Design review of a nanobody against Sll1863

The target was the Sll1863 protein from Cyanophyceae.

Target sequence: MSNPTTMSAQEKEAYKEKVKAKIDQLNAHIDQMSAEAREKTADANINYQRTMKELQAQRDALMGKWQDLQQSGEAAWDELQAGLEKSWSELANTFEQIKKQF

Starting nanobody, numbered sequentially along the chain: EVQLLESGGGEVQPGGSLRLSCAASGFTVGINPMSWYRQAPGKQREWVSTILVFDVPIYAESVKGRFTISRDNAKNTLYLQMSSLRAEDTAVYYCAKNTYGGDPTLPSSVDYWGQGTLVTVKP

The predicted pose of the binder on its target:
């Protein structure tokens, strides 16, 4: 069932709570960036728009993995957790690059 | 180049406290799983604690309740706060960056190791 490296049911629930909080913060942040882009100028910031679309696609992929983790049974948990964390790290890197460029 | 530089080790009385630090360069601590391991003389290196990507800590049973893993993303630094130290905690402590999806309790899950810092709990 569990081993020293796998999370208990209580730890899995605490993990889900932390993921949800981070995802809610991320979604609010991305929504704010999208609204600001629409309000500021009609100038074609083609690179900014392309990068924002990439960020939104990465968010959608992350949300899919998050949904899968929430519905997972014991057998799939470790694989889904790893995939979610990798997807988050990719998104976080993209987000940081946007902040540096723009 | 990835580097992990541990510090904060030393001698301490039983029941005492120490805080270990691990300054990282060449990658971002805050978006990777990160661990502490330790190796006592004559023993195999053993897993102590991991902080997962979403800041969820997990601990070996032998240290649960006494050790706290944390990180400061602005300083790109991993910490291990040790309290209620015992003689069996005497070891060289290693900072480690883990792969995603590996079992962090196994050294095979480690991408990069630090050089270690010695903790000695005196009788």
């Amino acid at each position: 069932m569990s081993n020293p490296t796998t999370m208990s049911a209580q730890e899995k629930e605490a993990y889900k709570e932390k993921v949800k909080a981070k995802i809610d913060q991320l979604n609010a942040h991305i929504d704010q960036m999208s609204a600001e882009a629409r309000e500021k100028t009609a100038d074609a910031n083609i690179n900014y728009q392309r990068t924002m679309k990439e960020l939104q696609a990465q968010r959608d992929a992350l949300m899919g993995k998050w949904q899968d983790l929430q519905q997972s049974g014991e057998a799939a948990w470790d694989e889904l957790q790893a995939g979610l964390e990798k997807s988050w790290s990719e998104l976080a890197n993209t987000f940081e690059q946007i902040k540096k460029q723009f | 180049e990835v580097q992990l530089l541990e510090s904060g080790g030393g001698e301490v009385q039983p029941g005492g406290s120490l805080r270990l630090s691990c300054a990282a360069s060449g990658f971002t601590v805050g978006i990777n799983p990160m661990s502490w391991y330790r190796q006592a003389p004559g023993k195999q290196r053993e897993w102590v604690s991991t902080i997962l990507v979403f800041d969820v800590p997990i601990y070996a049973e032998s240290v649960k309740g006494r050790f706290t893993i944390s990180r400061d993303n602005a300083k790109n630094t991993l910490y291990l706060q040790m309290s209620s130290l015992r003689a069996e905690d005497t070891a060289v402590y290693y900072c480690a960056k883990n792969t995603y999806g590996g079992d962090p309790t196994l050294p095979s899950s480690v991408d990069y190791w630090g050089q270690g810092t010695l903790v000695t709990v005196k009788p």

Every structure and outcome here was computed rather than measured, with each swap judged by how a structure prediction model rated the interface.

The first variant combined V53H in the binder's CDR2 with T105S in CDR3. V53 had rested against target E85 and W88, and T105 against target P4. The pair was far less likely to bind than the start, by the model, and the start remained the working design. No reliable pose emerged, and the effects of the two swaps could not be separated.

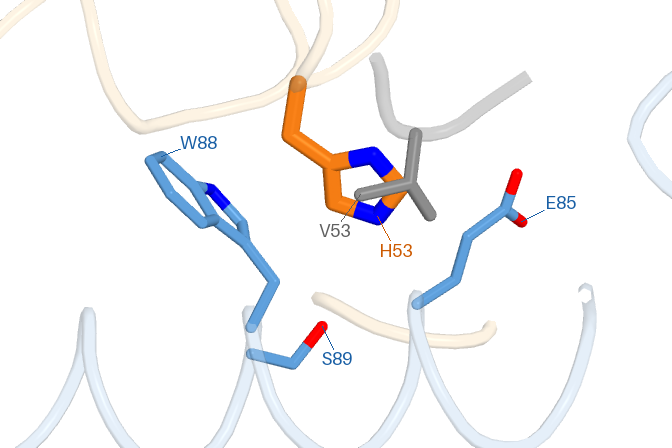
Binder swap V53H near target E85, W88 and S89, with the old side chain gray, the new one orange and target residues blue. These views use one predicted model apiece and draw its polar contacts as dashes; a bond that most other predictions lack is treated as absent in the text.

Y100F removed the hydroxyl from a CDR3 tyrosine that lay against target E85, K86 and S89 and hydrogen-bonded to S89. This variant outperformed the start in silico and became the working design. F100 kept the same neighbours without the hydrogen bond, suggesting that the ring's fit against the helix mattered more than the hydroxyl, which may not have repaid the cost of shedding water.

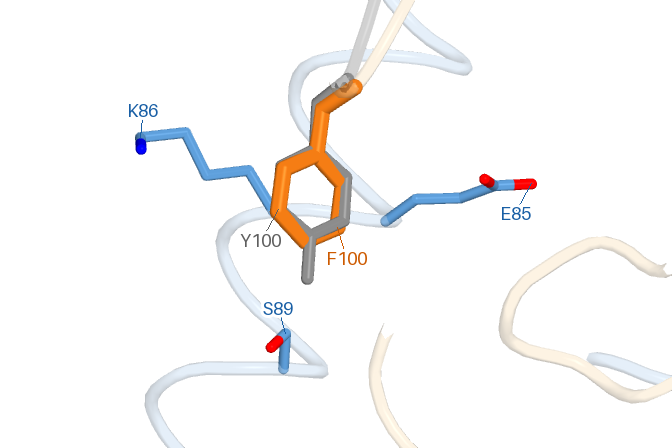
Binder swap Y100F beside target E85, K86 and S89.

D55Y replaced a CDR2 aspartate that formed a salt bridge with target K22 and a backbone hydrogen bond to target K18. The model rated binding far less likely than for the working design and could not place the nanobody with confidence. A neutral ring cannot pair with lysine as a carboxylate does, so the lost charge was a likely cause.

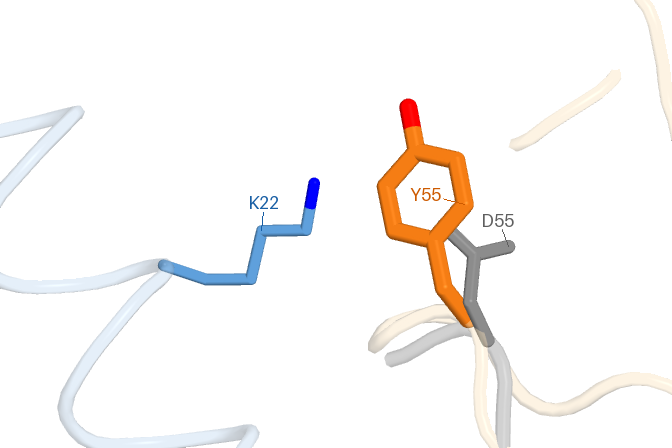
Binder swap D55Y beside target K22.

F54M changed the CDR2 residue that sat among target Y15, V19, K22, L84, E85 and W88. In silico it performed about as well as the working design, which kept F54. M54 touched the same residues, though it met E85 through a backbone hydrogen bond. Elsewhere, binder L52, V53 and D55 gained contacts with target Y15, E85 and K22 respectively, while binder I58 left target T5. A long, flexible, nonpolar chain could apparently stand in for the ring.

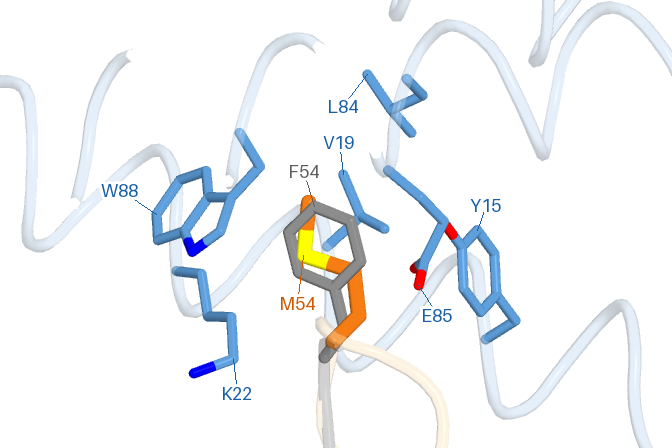
Binder swap F54M among target Y15, V19, K22, L84, E85 and W88.

G101N and T105R were made together in CDR3, where G101 had grazed target A82 and T105 had leaned on target P4. The variant was more likely to bind, by the model, and both swaps joined Y100F in the working design. N101 found no steady partner, whereas R105 lay against target T5 and hydrogen-bonded to its backbone. Binder L52 gained contact with target Y15, binder V53 a backbone hydrogen bond to target E85, and framework K64 a salt bridge with target E11, while binder I58 and P104 lost touch with T5. Arginine's reach may have helped, but neither swap was tested alone.

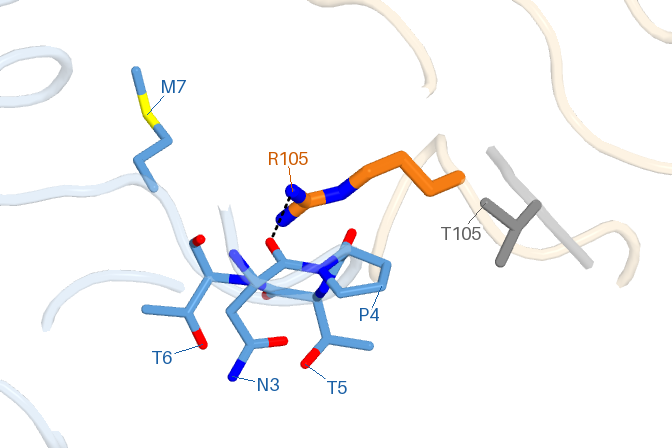
Binder swap T105R alongside target N3, P4, T5, T6 and M7.

V53L lengthened the binder valine that touched target E85 and W88 and now also made a backbone hydrogen bond to E85. It underperformed the working design by a wide margin in silico, leaving no dependable pose. Since leucine is also nonpolar, size or shape was the probable obstacle.

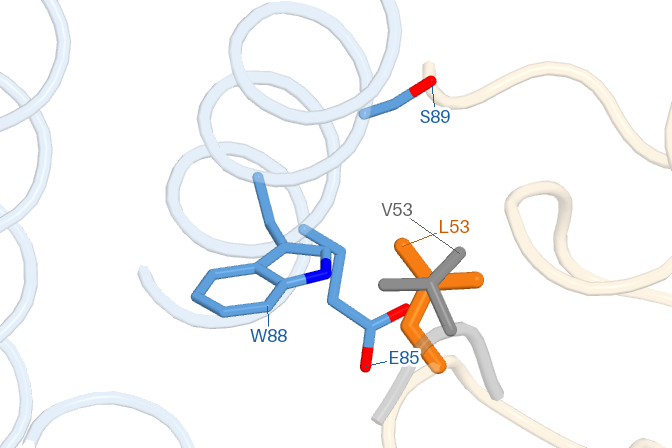
Binder swap V53L near target E85, W88 and S89.

L52H put a polar ring in place of a CDR2 leucine that contacted target Y15 and E85. Binding became far less likely, by the model. H52 only brushed E85, and the pose shifted. In CDR1, G30 gained a backbone hydrogen bond to target K22, and I31 moved onto target W88 and F95, giving up its contact with N93 and its backbone hydrogen bond to S89. Binder V53 also lost its bond to E85. The leucine's particular nonpolar shape may have helped seat CDR2.

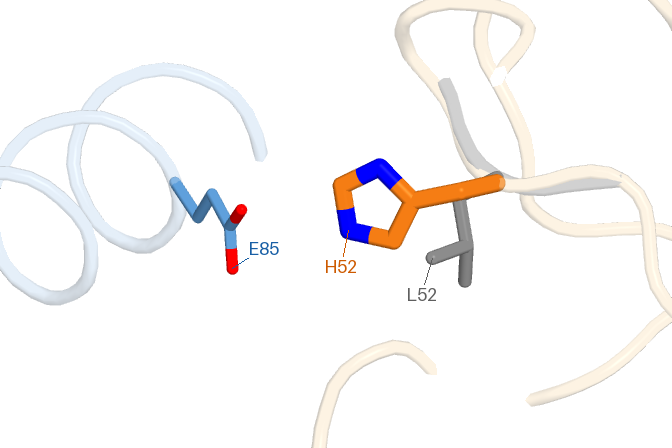
Binder swap L52H near target E85, with the old binder laid onto the new pose.

The next variant paired V53I with D55I. Binder V53 had contacted target E85 and W88, while D55 had held target K18 and K22. The pair fell far short of the working design in silico, and the model settled on no clear pose. Extra bulk at 53 or the missing charge at 55 could each have been responsible.

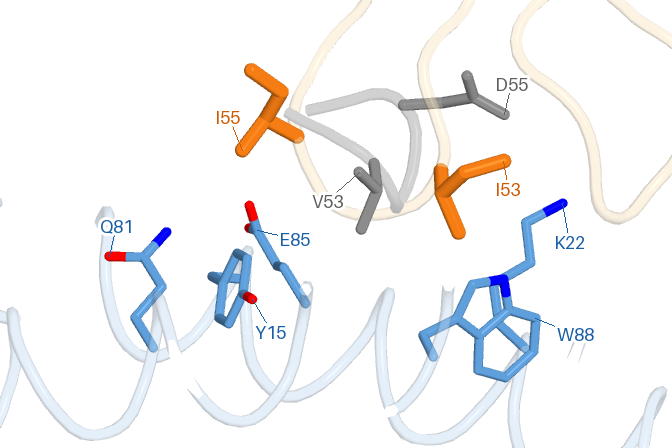
Binder swaps V53I and D55I with target Y15, K22, Q81, E85 and W88.

L52I exchanged the binder leucine lying against target Y15 and E85 for its isomer. The model judged this variant far less likely to bind and gave no trustworthy pose, so contacts could not explain the result. Isoleucine branches closer to the backbone, which may have disturbed CDR2 even with size and nonpolar character preserved.

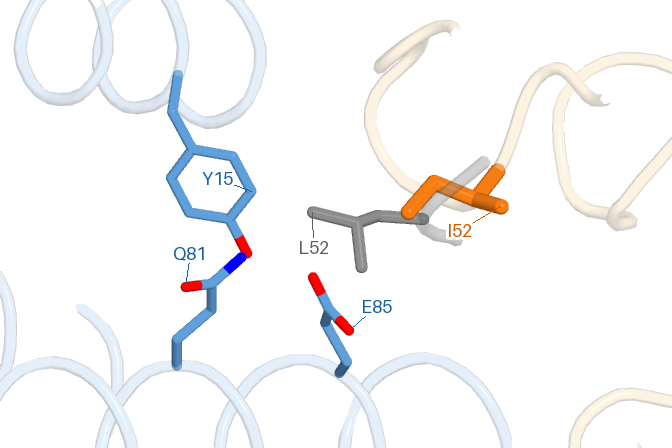
Binder swap L52I near target Y15, Q81 and E85.

F54Y added a hydroxyl to the binder ring enclosed by target Y15, V19, K22, L84, E85 and W88. It heavily underperformed in silico, with no convincing placement on the target. This largely nonpolar pocket between helices probably offered the hydroxyl neither room nor a suitable hydrogen-bonding partner.

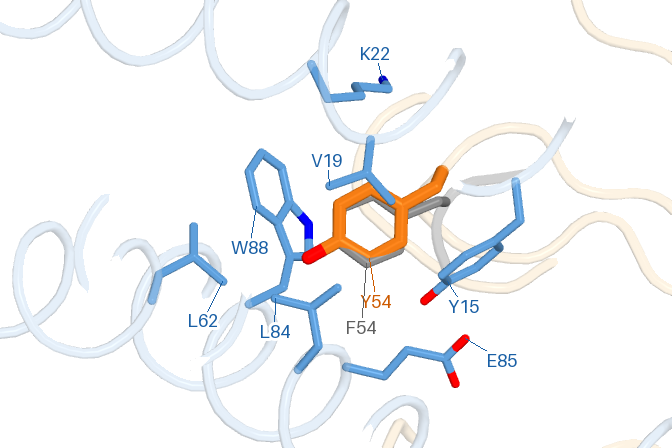
Binder swap F54Y among target Y15, V19, K22, L62, L84, E85 and W88.

V53N introduced a small amide where the binder's valine met target E85 and W88. By the model, the variant was far less likely to bind than the working design, and its pose was uncertain. Asparagine is close to valine in size, so together with V53L this suggested a need for a side chain both compact and nonpolar.

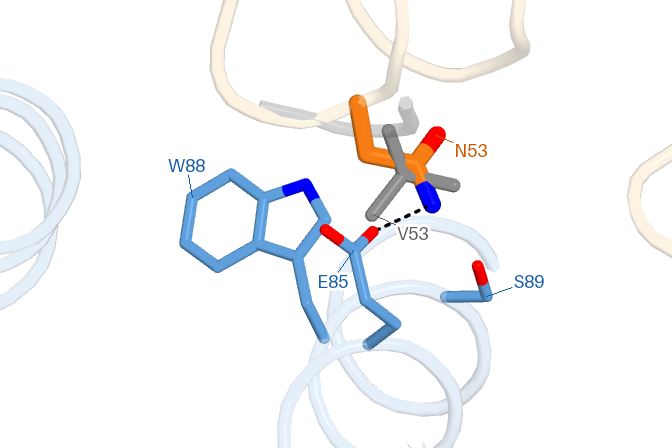
Binder swap V53N near target E85, W88 and S89.

F54L placed a shorter, branched side chain where the binder's ring spanned from target Y15, V19 and K22 across to L84, E85 and W88. It underperformed in silico, though less severely than F54Y. L54 kept K22, L84, E85 and W88 and added a backbone hydrogen bond to E85, but no longer reached Y15 or V19. Binder V53 traded its packing against E85 for target S89. Methionine had retained Y15 and V19, so reaching across the pocket appeared to matter.

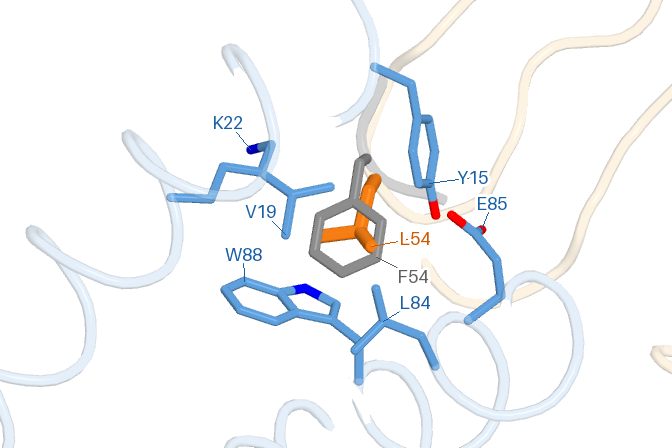
Binder swap F54L among target Y15, V19, K22, L84, E85 and W88.

D55Y was then combined with V56I in CDR2. D55 had engaged target K18 and K22, and V56 had rested on target Y15 and K18. The model found the pair far less likely to bind and could not dock it reliably. D55Y had been enough to do this in an earlier working design, so the result said little about V56I.

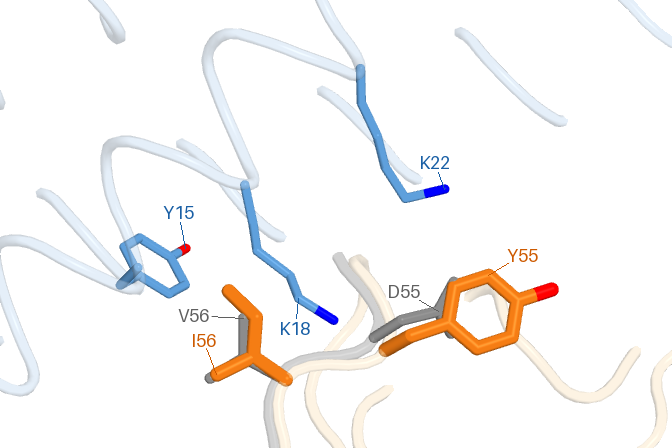
Binder swaps D55Y and V56I near target Y15, K18 and K22, with the variant laid onto the earlier design's pose.

V53H was tried alone, replacing the binder valine next to target E85 and W88. In silico it greatly underperformed the working design, and no firm pose was found. The histidine was therefore harmful without T105S, plausibly because it is both larger and more polar than valine.

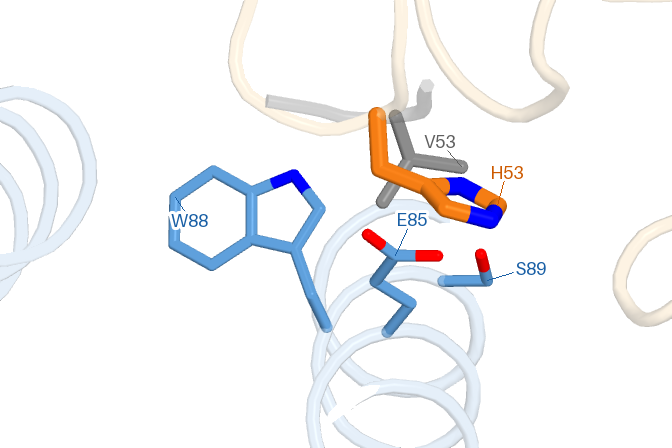
Binder swap V53H beside target E85, W88 and S89.

V56I, also alone, added a carbon to the binder side chain touching target Y15 and K18. The variant was far less likely to bind, by the model. I56 kept those neighbours and reached target M7, but binder D55 lost its backbone hydrogen bond to K18, and binder K64 its salt bridge with target E11. Isoleucine's branched shape may have sat awkwardly here, although these modest changes did not fully explain so large a drop.

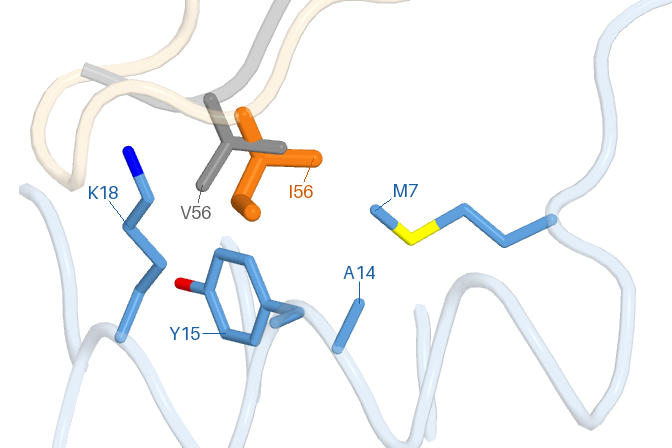
Binder swap V56I with target M7, A14, Y15 and K18.

D55W put an indole in place of the binder aspartate that paired with target K22 and made a backbone hydrogen bond to target K18. It underperformed badly in silico. W55 still lay against K22, but both polar links were gone, and binder I31 and F100 lost contact with target N93 and S89 respectively. As with tyrosine, aromatic bulk seemed a poor substitute for a small, charged group.

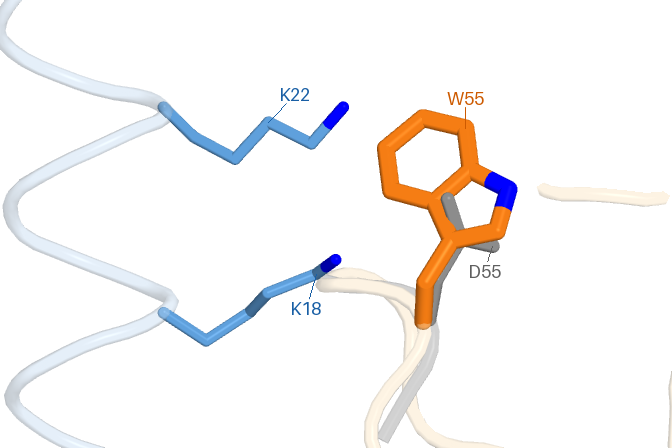
Binder swap D55W beside target K18 and K22.

F54R in CDR2 was paired with D103I in CDR3. F54 had filled the pocket lined by target Y15, V19, L84 and W88, while D103 had only skimmed target P4 and T5. Binding was far less likely, by the model, and no credible pose remained. Burying a positive charge close to target K22 was the more obvious suspect, but a contribution from D103I could not be excluded.

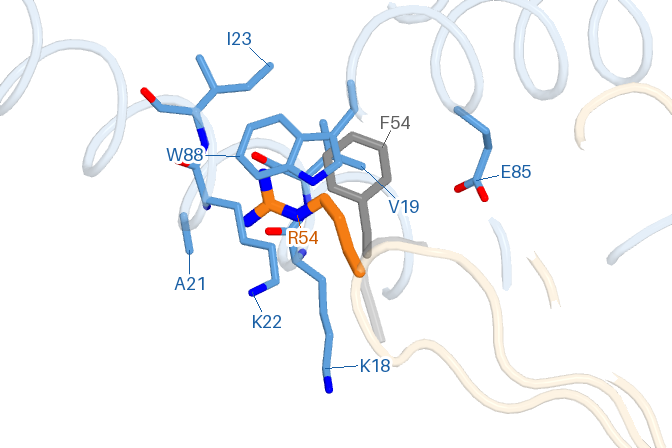
Binder swap F54R near target K18, V19, K22, E85 and W88, with the variant laid onto the earlier design's pose.

V56F set an aromatic ring where the binder's valine touched target Y15 and K18. It outperformed the working design in silico and was carried forward. F56 kept both neighbours and extended to target M7 and A14. Isoleucine had also reached M7, so the benefit probably came from how a flat ring covered this patch while leaving the salt bridge between binder K64 and target E11 intact.

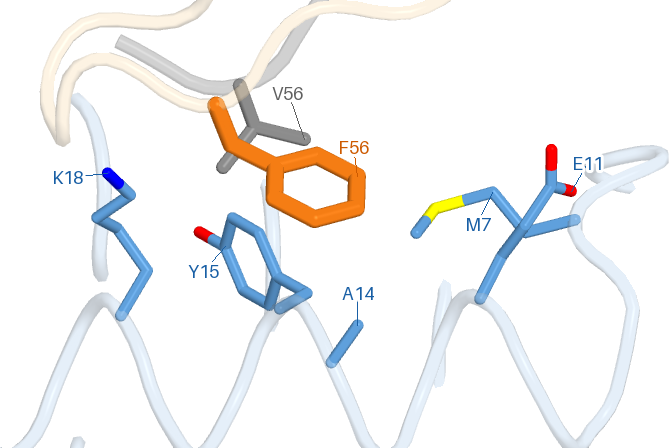
Binder swap V56F with target M7, E11, A14, Y15 and K18.

F56Y added a hydroxyl to that binder ring, which lay against target M7, A14, Y15 and K18. The model rated it far less likely to bind, and F56 stayed. Y56 retained all those neighbours and added a hydrogen bond to the backbone of target E11, so the contacts did not explain the loss. The cost of partly burying a hydroxyl was one possibility.

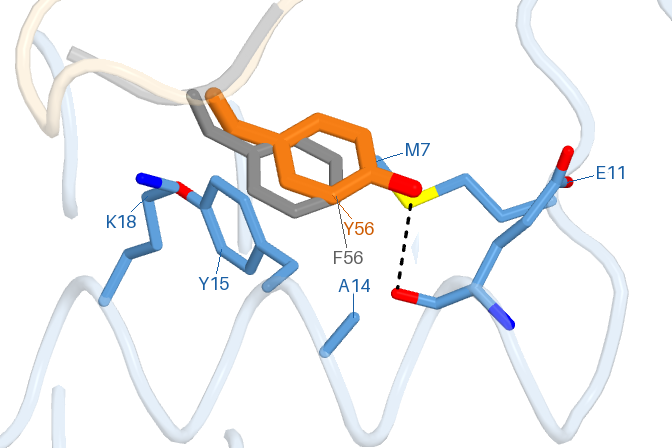
Binder swap F56Y with target M7, E11, A14, Y15 and K18.

The best design overall carried V56F, Y100F, G101N and T105R. It far outperformed the start in silico, and its interface was predicted with confidence.

Final sequence: EVQLLESGGGEVQPGGSLRLSCAASGFTVGINPMSWYRQAPGKQREWVSTILVFDFPIYAESVKGRFTISRDNAKNTLYLQMSSLRAEDTAVYYCAKNTFNGDPRLPSSVDYWGQGTLVTVKP

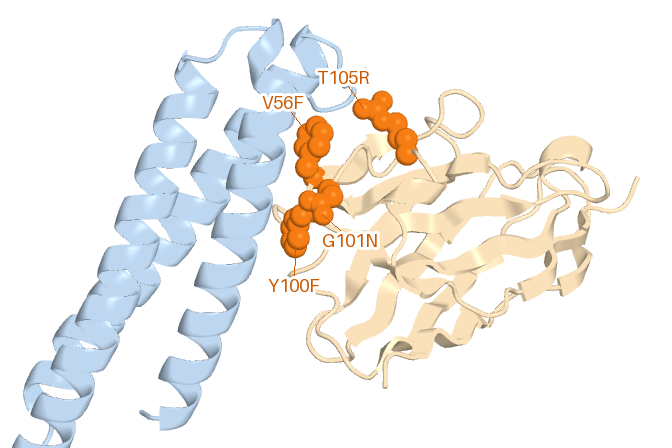
The final complex, with the target pale blue, the binder pale orange and the side chains that differ from the start as orange spheres.

The predictions favored a binder whose CDR2 carried the interface, lodged between the target helices bearing Y15 and W88. They preferred leucine at binder position 52 against target Y15, and a compact valine at 53 against target E85 and W88. Position 54 needed a nonpolar side chain long enough to reach target Y15 and V19, either phenylalanine or methionine. Aspartate suited 55, opposite target K22, and phenylalanine suited 56, over target M7, A14, Y15 and K18. Around this core, binder I31 and F100 flanked target S89, framework K64 paired with target E11, and binder R105, favored together with N101, hydrogen-bonded to target T6 in the final model.

The predictions argued against histidine or isoleucine at binder position 52, larger or polar residues at 53, a shorter or polar side chain at 54, bulky neutral residues at 55, and isoleucine at 56. They also preferred phenylalanine to tyrosine at 54, 56 and 100. In the model, this target rewarded closely fitted nonpolar side chains and a preserved salt bridge to its K22 more than an extra hydroxyl, even one that made a hydrogen bond.